# Side-chain preferences of a minibinder against an alpha/beta hydrolase

The target is an alpha/beta hydrolase, and the sequence studied may represent a single domain of it. The binding site combines residues near its N terminus with a loop and helix near its C terminus.

Target sequence: MKISDTDILLVPGYGKTLPGHWLLRWRDKMANARVVKQAELHRPSKKEWLETLVEAVDAAERPVVLVAHSLGCILVAHGAHALKGKIAGAYLVAPSDWDREGLVTEFDGGDFKPIPEHPLPFPAHLVASRDDPYCDYARAEHFAKVWGTTFQYAGAAGHINLESGHGPWPEGMMSFAHFMKKLG

Starting minibinder, 67 residues: KNPSPEEIVEFLVEEFGDGFTEEARRARRRPLGNLTEEDIELLADLLGVDADDLARAVEELDRIVNA

Computed backbone of the complex, before any changes:
């Protein structure tokens, strides 16, 4: 699938995505990429976030590919039924394990619990870090298995966010380009 | 709008310029490494830029870093 012929929707995670984060660099540099603008970033509602995601997908004029980070990955999994037949694929980066207690002080996962364990009805690729403080590596492997994704080991890459040094992320950009090539 | 050659170089330095960091220098990594011709074509499509312009920018930056 040609990247220039798609709409790329970037699906952020919990809280503010900081300036310089790879997700926002992709927004600024990639053709046809834009961020799904979610409300209440520090008190997210799965119901409201899913409505916003589906509206953004429905408004797209070209075939849609999702790029999700952290809680955004969990949102895509919850949205599997609503997204079926509407997107070409999903590139899932560093899913956060919101079934685990104490990821952040201010939010316990809310209606994002429990994380769905059903196959995704679209092609997907999951990128996971060995030392992600928000998701054990074995847990990320489990998500790939139950969601039916391809799987990429990112090394000791933290949460694959600005704090872990993932503003510039050339390996991810190339991995995403190869994922896009396989869609079709 | 098509980016200028300067904008392509700026992107490559910002995205692939790990060779400009202290960590990369200690590890002796090349900033643009082993980008294949296919990698350049895929990246050019992703960015909406001319593949020959991107290839030229990659070669120039690799030369500068290795000088």
């Amino acid at each position: 699938m040609k990247i220039s012929d798609t709409d790329i929707l970037l699906v952020p995670g919990y809280g503010k995505t900081l300036p310089g984060h790879w997700l926002l660099r992709w927004r600024d540099k990639m053709a046809n990429a834009r961020v799904v603008k979610q409300a209440e970033l520090h008190r997210p509602s799965k119901k409201e976030w899913l409505e916003t995601l589906v509206e953004a997908v429905d408004a797209a004029e070209r075939p849609v590919v999702l790029v999700a980070h952290s809680l955004g990955c969990i949102l895509v999994a919850h949205g599997a039924h609503a997204l079926k037949g509407k997107i070409a694929g999903a590139y899932l980066v560093a899913p956060s394990d919101w079934d685990r207690e104490g990821l952040v002080t201010e939010f316990d996962g809310g209606d994002f619990k429990p994380i769905p364990e059903h196959p995704l009805p679209f092609p997907a690729h999951l990128v996971a870090s060995r030392d992600d403080p928000y998701c054990d590596y074995a847990r990320a492997e489990h998500f790939a298995k139950v969601w039916g994704t391809t799987f990429q080991y990112a090394g000791a890459a933290g949460h694959i966010n600005l704090e872990s040094g993932h503003g510039p992320w050339p390996e991810g950009m190339m991995s995403f380009a190869h994922f896009m090539k396989k869609l079709g | 709008k098509n980016p200028s050659p300067e904008e392509i170089v700026e992107f490559l330095v910002e995205e692939f310029g790990d060779g400009f960091t202290e960590e990369a220098r200690r590890a002796r990594r090349r900033p643009l490494g082993n980008l294949t011709e296919e990698d350049i074509e895929l990246l050019a499509d992703l960015l909406g830029v001319d593949a020959d312009d991107l290839a030229r920018a990659v070669e120039e930056l690799d030369r500068i870093v290795n000088a």

All structures and effects on binding described here are computed, and none has been tested by experiment. Each design is compared with its parent, the best design up to that point.

In the starting complex, binder helix 1 faces target R25, K29 and the region around P168. Binder helix 3 lies along the target helix bearing M173 to K181 and reaches target I3 and M30.

## Helices 3 and 1 and the binder's loops

The first design carries D45A, and modelled binding moves sharply upward. In helix 3, D45 rests against target I3 and hydrogen-bonds to its backbone and to target S4. Alanine retains only the nonpolar contact, while binder L42 gains contact with target I3 and binder L46 loses target M173. A plausible inference is that holding a carboxylate beside isoleucine costs more in lost hydration than the hydrogen bonds repay. D45A is carried forward.

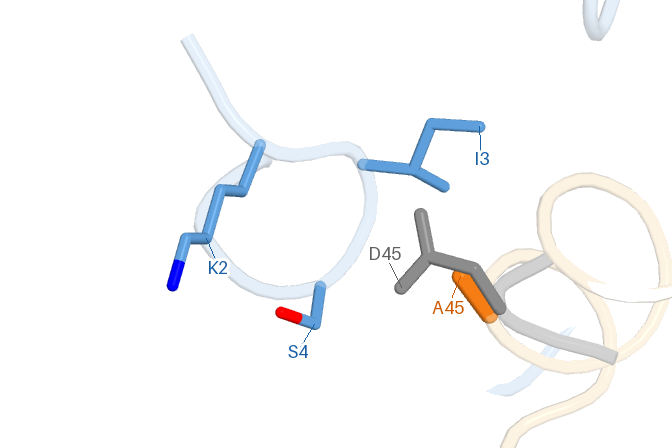
D45A beside target K2, I3 and S4, with the old side chain gray, the new one orange and target residues blue. The close-ups each come from a single predicted structure, whose polar contacts are dashed; the text goes by what most predictions agree on, which may be fewer bonds.

Once F20P is made, the binder is expected to grip about as tightly as the parent. Neither residue at this loop position contacts the target consistently. Binder E23, A27 and R28 newly meet target S164, H166 and P168, respectively, without evident benefit, and the parent is retained.

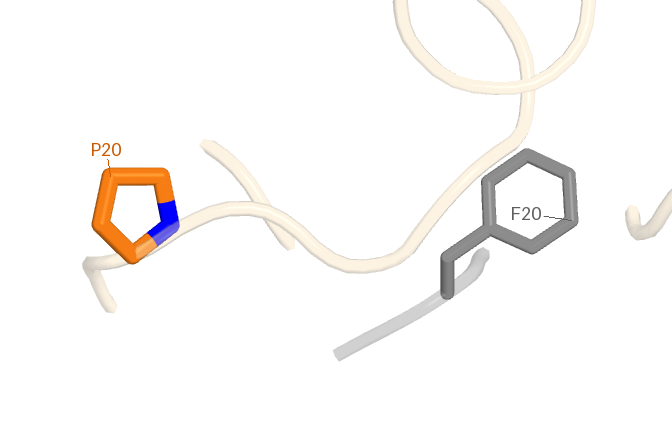
F20P, with the old binder superimposed on the new pose and no target residue close enough to draw.

Against the parent, the pair E15D and A45E likely loses heavily on predicted binding. In helix 1, the shorter D15 keeps the salt bridge to target R25 and contact with P168, but gives up target M173 and a hydrogen bond to the W169 backbone. Binder E45 only grazes target K2, and both it and binder L42 lose target I3. Either mutation could be responsible on this evidence, and neither is kept.

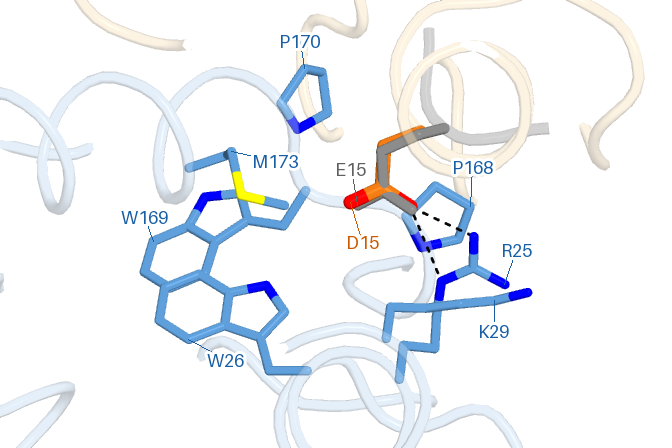
E15D among target R25, P168, W169, P170 and M173.

The P3M variant is predicted to bind more tightly than the parent, which it replaces. Methionine frees the backbone from proline's ring constraint, but neither residue in this N-terminal loop touches the target steadily, so the contacts leave the gain unexplained.

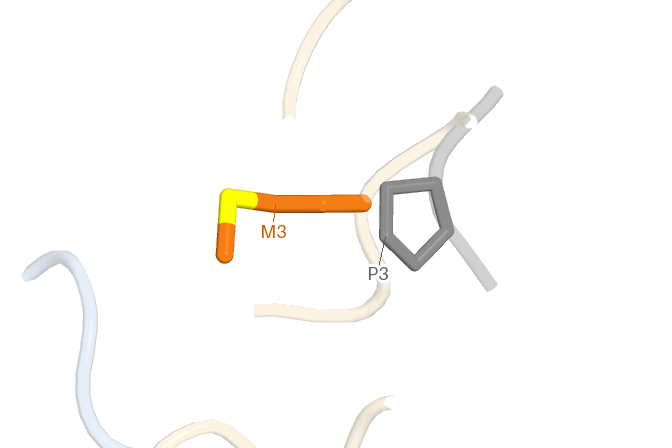
P3M, with no target residue near enough to show.

If the binder undergoes E15D alone, its complex is expected to form as readily as before, and the parent stands. Aspartate preserves the interactions with target R25 and P168 while losing those with W169, P170 and M173. This tolerance suggests that the earlier paired loss arises from A45E, or from the combination.

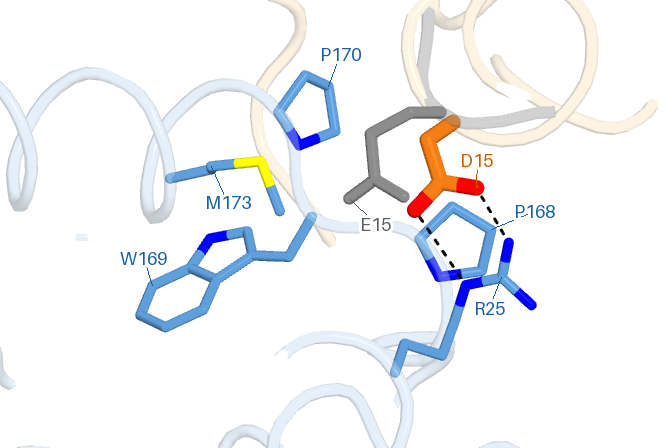
E15D alone, with target R25, P168, W169, P170 and M173.

E14N probably leaves modelled binding just as tight, and it is not adopted. In helix 1, E14 forms a salt bridge with target R25, whereas neutral asparagine merely brushes target R25 and P168. The bridge may be dispensable because binder E15 pairs with the same arginine.

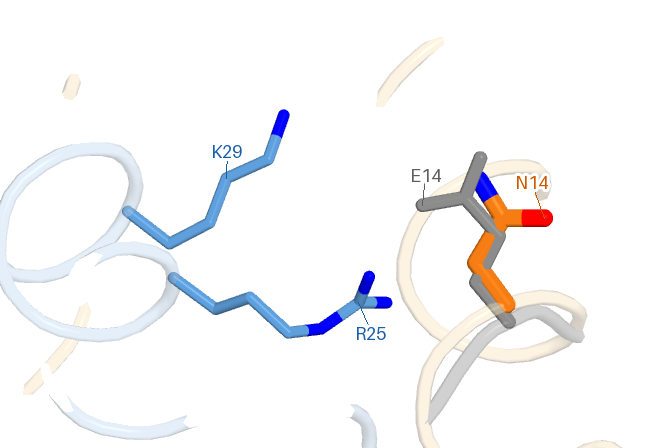
E14N near target R25 and K29.

## Helices 2 and 3 along the target's C-terminal helix

According to the model, binding rises after P31M. Proline at this helix 2 position has no lasting target contact, but methionine lies against target P170, E171 and M174. Binder F20 also meets target G165, and binder R28 meets target P170 and hydrogen-bonds to the P168 backbone. The long, flexible nonpolar side chain appears to help bring helix 2 into the interface. This design becomes the parent.

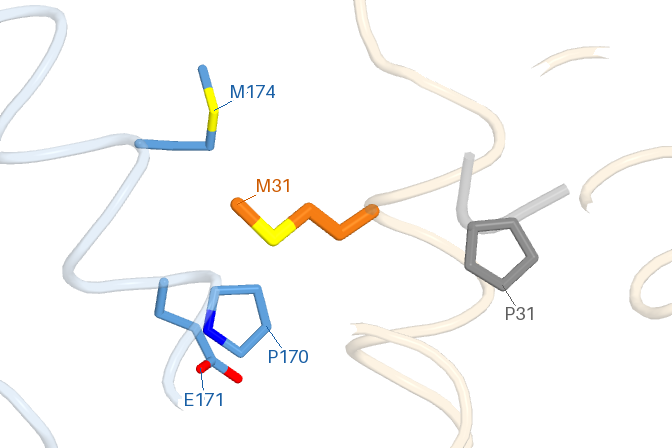
P31M beside target P170, E171 and M174.

With E38Q in place, the predicted grip matches that of the parent, which is retained. Glutamine in helix 3 forfeits the salt bridge to target K181 but, being similar in size, still rests against that lysine. The charge apparently adds little.

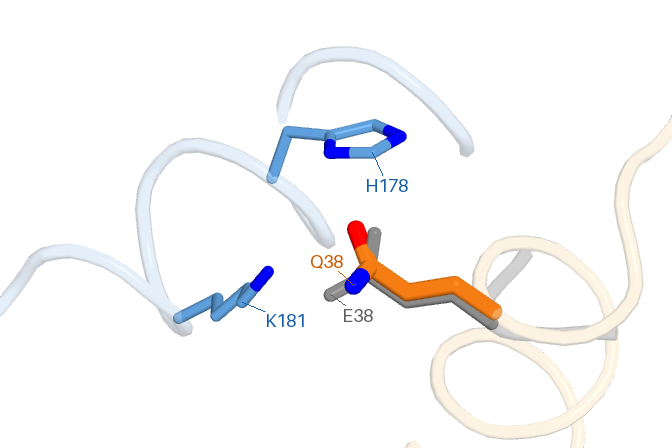
E38Q with target H178 and K181.

Compared with the parent, K1R together with M31S likely loses on computed binding. At the binder's N terminus, lysine skims target K29 and A31, and arginine skims only A31. Small, polar serine loses all of methionine's packing with target P170, E171 and M174. That seems the likelier cause, although the mutations are not separated. Both are discarded.

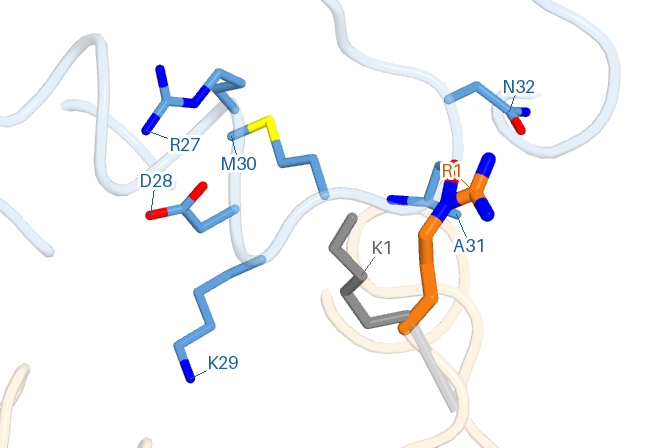
K1R beside the target segment from R27 to N32.

The L42A variant is predicted to bind less tightly than the parent and is set aside. From helix 3, leucine spans target I3, A177, H178 and K181, while alanine scarcely reaches I3 and A177. Binder M31 also loses target M174. Nonpolar bulk seems necessary here to bridge the target's N-terminal segment and C-terminal helix.

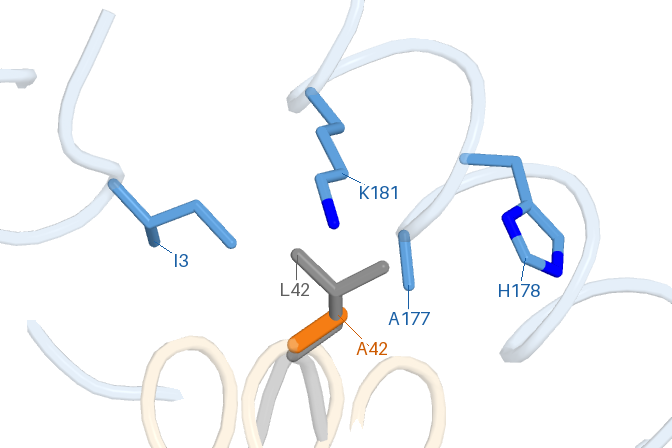
L42A among target I3, A177, H178 and K181.

If the binder takes on R28K and D39N, the complex is expected to form far less readily. In helix 2, R28 hydrogen-bonds to the target P168 backbone, lies against target P170 and E171, and forms a salt bridge with the latter. Lysine sustains none of this, perhaps because it lacks arginine's broad guanidinium group. In helix 3, N39 keeps aspartate's contact with target M174 and hydrogen bond to H178, though without the charge. Binder F20, M31 and E38 also lose packing with target G165, M174 and K181, respectively. The contacts point toward R28K without excluding D39N, and neither is kept.

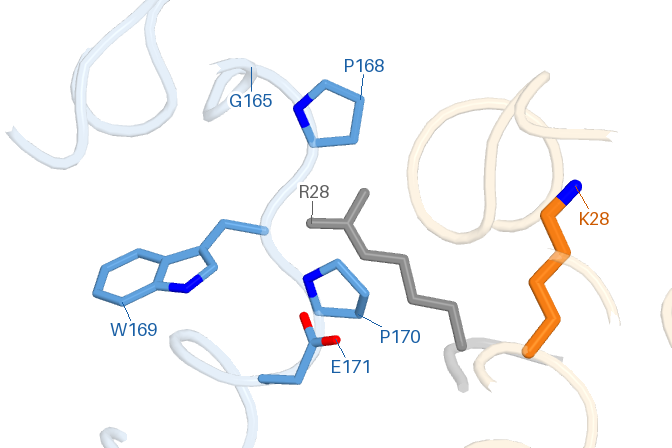
R28K beside target G165, P168, P170 and E171.

L46R probably leaves the binder holding far less tightly in the model, and it is dropped. In helix 3, L46 nestles among target I3, M30, F176 and A177, and its backbone hydrogen-bonds to that of target A31. The arginine variant cannot be placed reliably, so its contacts are unknown. A long, charged side chain is presumably ill suited to this hydrophobic pocket.

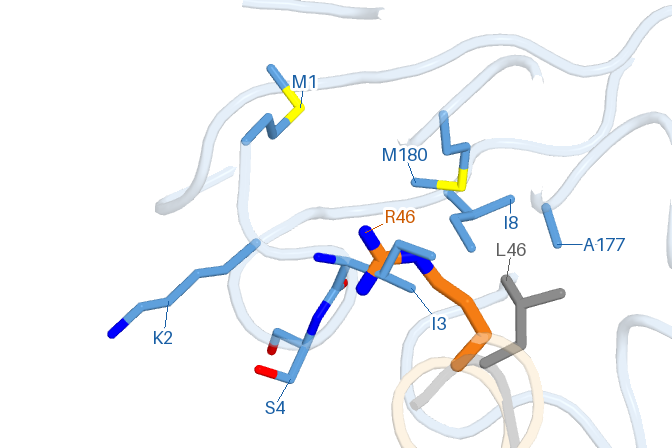
L46R, superimposed on the earlier design's pose, near target I3, I8, A177 and M180.

## The rim of the interface and the supporting scaffold

Modelled binding moves upward after F20P and L61A are made together. Binder F20 lies against target G165, whereas proline only grazes target S164 and G165. Position 61, in helix 4, has no steady target contact before or after. Elsewhere, binder K1 gains hydrogen bonds to the backbones of target R27 and A33 and contact with M30, while binder M31 loses target M174. The benefit may therefore be indirect, and both mutations pass into the parent.

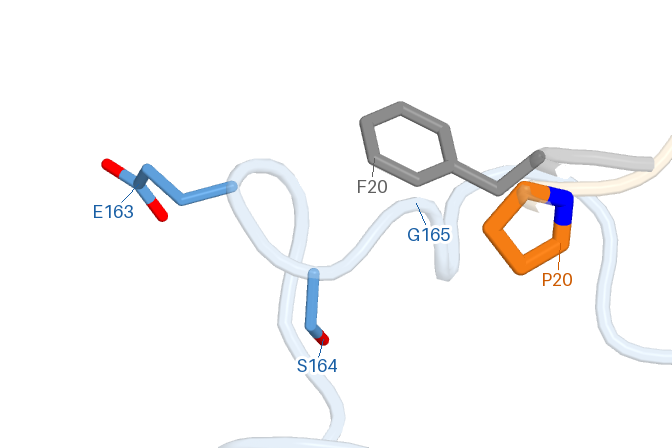
F20P near target E163, S164 and G165.

Once K1L is made, the binder is predicted to hold about as tightly as the parent, which stays. Lysine hydrogen-bonds to the backbones of target R27, K29 and A33 and touches D28, M30 and A31, while leucine just brushes target D28. These extensive contacts seem to contribute little, possibly because chain ends are mobile.

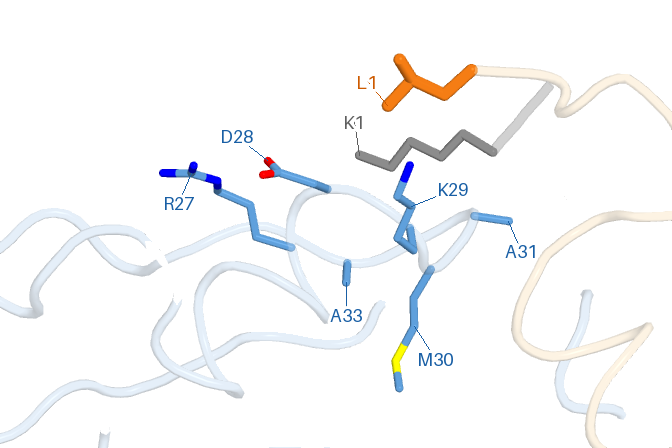
K1L with target R27, D28, K29, M30, A31 and A33.

Against the parent, the reversion P20F likely ties on computed binding, so proline remains. Phenylalanine turns glancing contacts with target S164 and G165 into fuller packing, to no apparent effect. Since the exchange is neutral in both directions, L61A is the probable source of the earlier gain, by a mechanism the contacts do not establish.

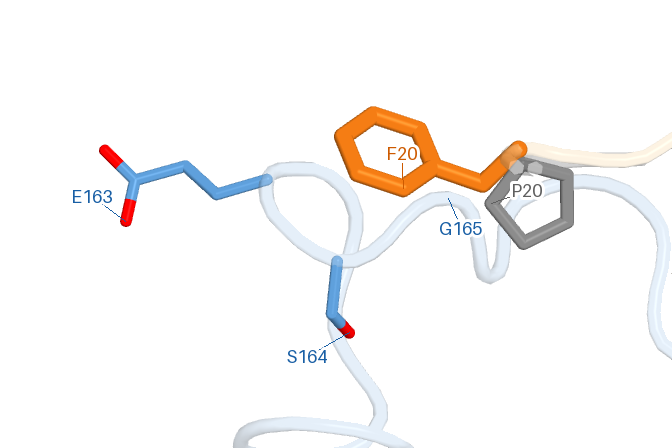
P20F near target E163, S164 and G165.

The binder's R25K variant is expected to bind about as tightly as the parent and is not retained. This helix 2 position keeps its positive charge and engages the target with neither side chain. Binder K1 loses its hydrogen bond to target A33, again suggesting that the terminal contacts matter little.

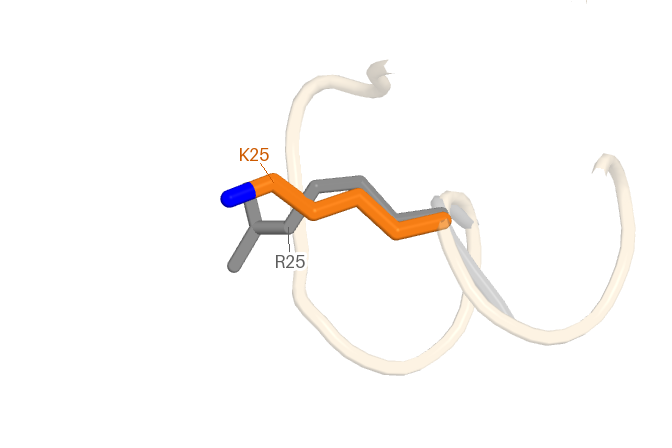
Binder mutation R25K, with no target residue close enough to appear.

If the binder undergoes E14D, the modelled complex forms as readily as before, leaving the parent unchanged. The shorter acid in helix 1 loses the salt bridge to target R25 and only skims that residue and target P168. As with asparagine, the bridge appears expendable.

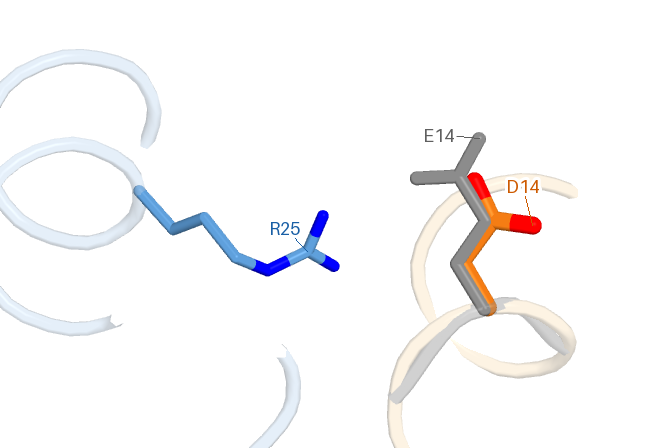
E14D beside target R25.

## The interface as a whole

The best design combines P3M, F20P, P31M, D45A and L61A. It is predicted to bind far better than the start, with a confidently modelled interface.

Final sequence: KNMSPEEIVEFLVEEFGDGPTEEARRARRRMLGNLTEEDIELLAALLGVDADDLARAVEEADRIVNA

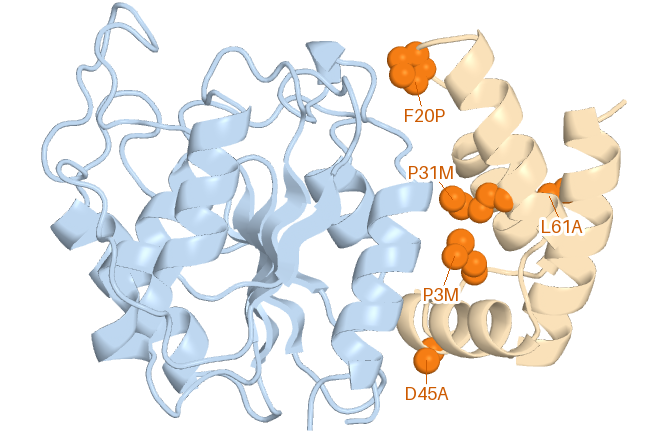
The final complex, with the target pale blue, the binder pale orange and side chains that differ from the start as orange spheres.

The predictions favor a nonpolar face on binder helix 3: leucine at 46 for the pocket of target I3, M30 and F176, leucine at 42 to span target I3 and the C-terminal helix, and small, uncharged alanine at 45. On helix 2 they favor methionine at 31 and probably arginine at 28, both against target P170 and E171. Methionine at binder position 3 and, by inference, alanine at 61 help without steady target contact.

Binder positions 1, 14, 15, 20, 25 and 38 tolerate the single substitutions tried, although position 15 is examined only with acids that pair with target R25. The predictions argue against an acid at 45, arginine at 46, shrinking the side chain at 42 or probably at 31, and combining R28K with D39N.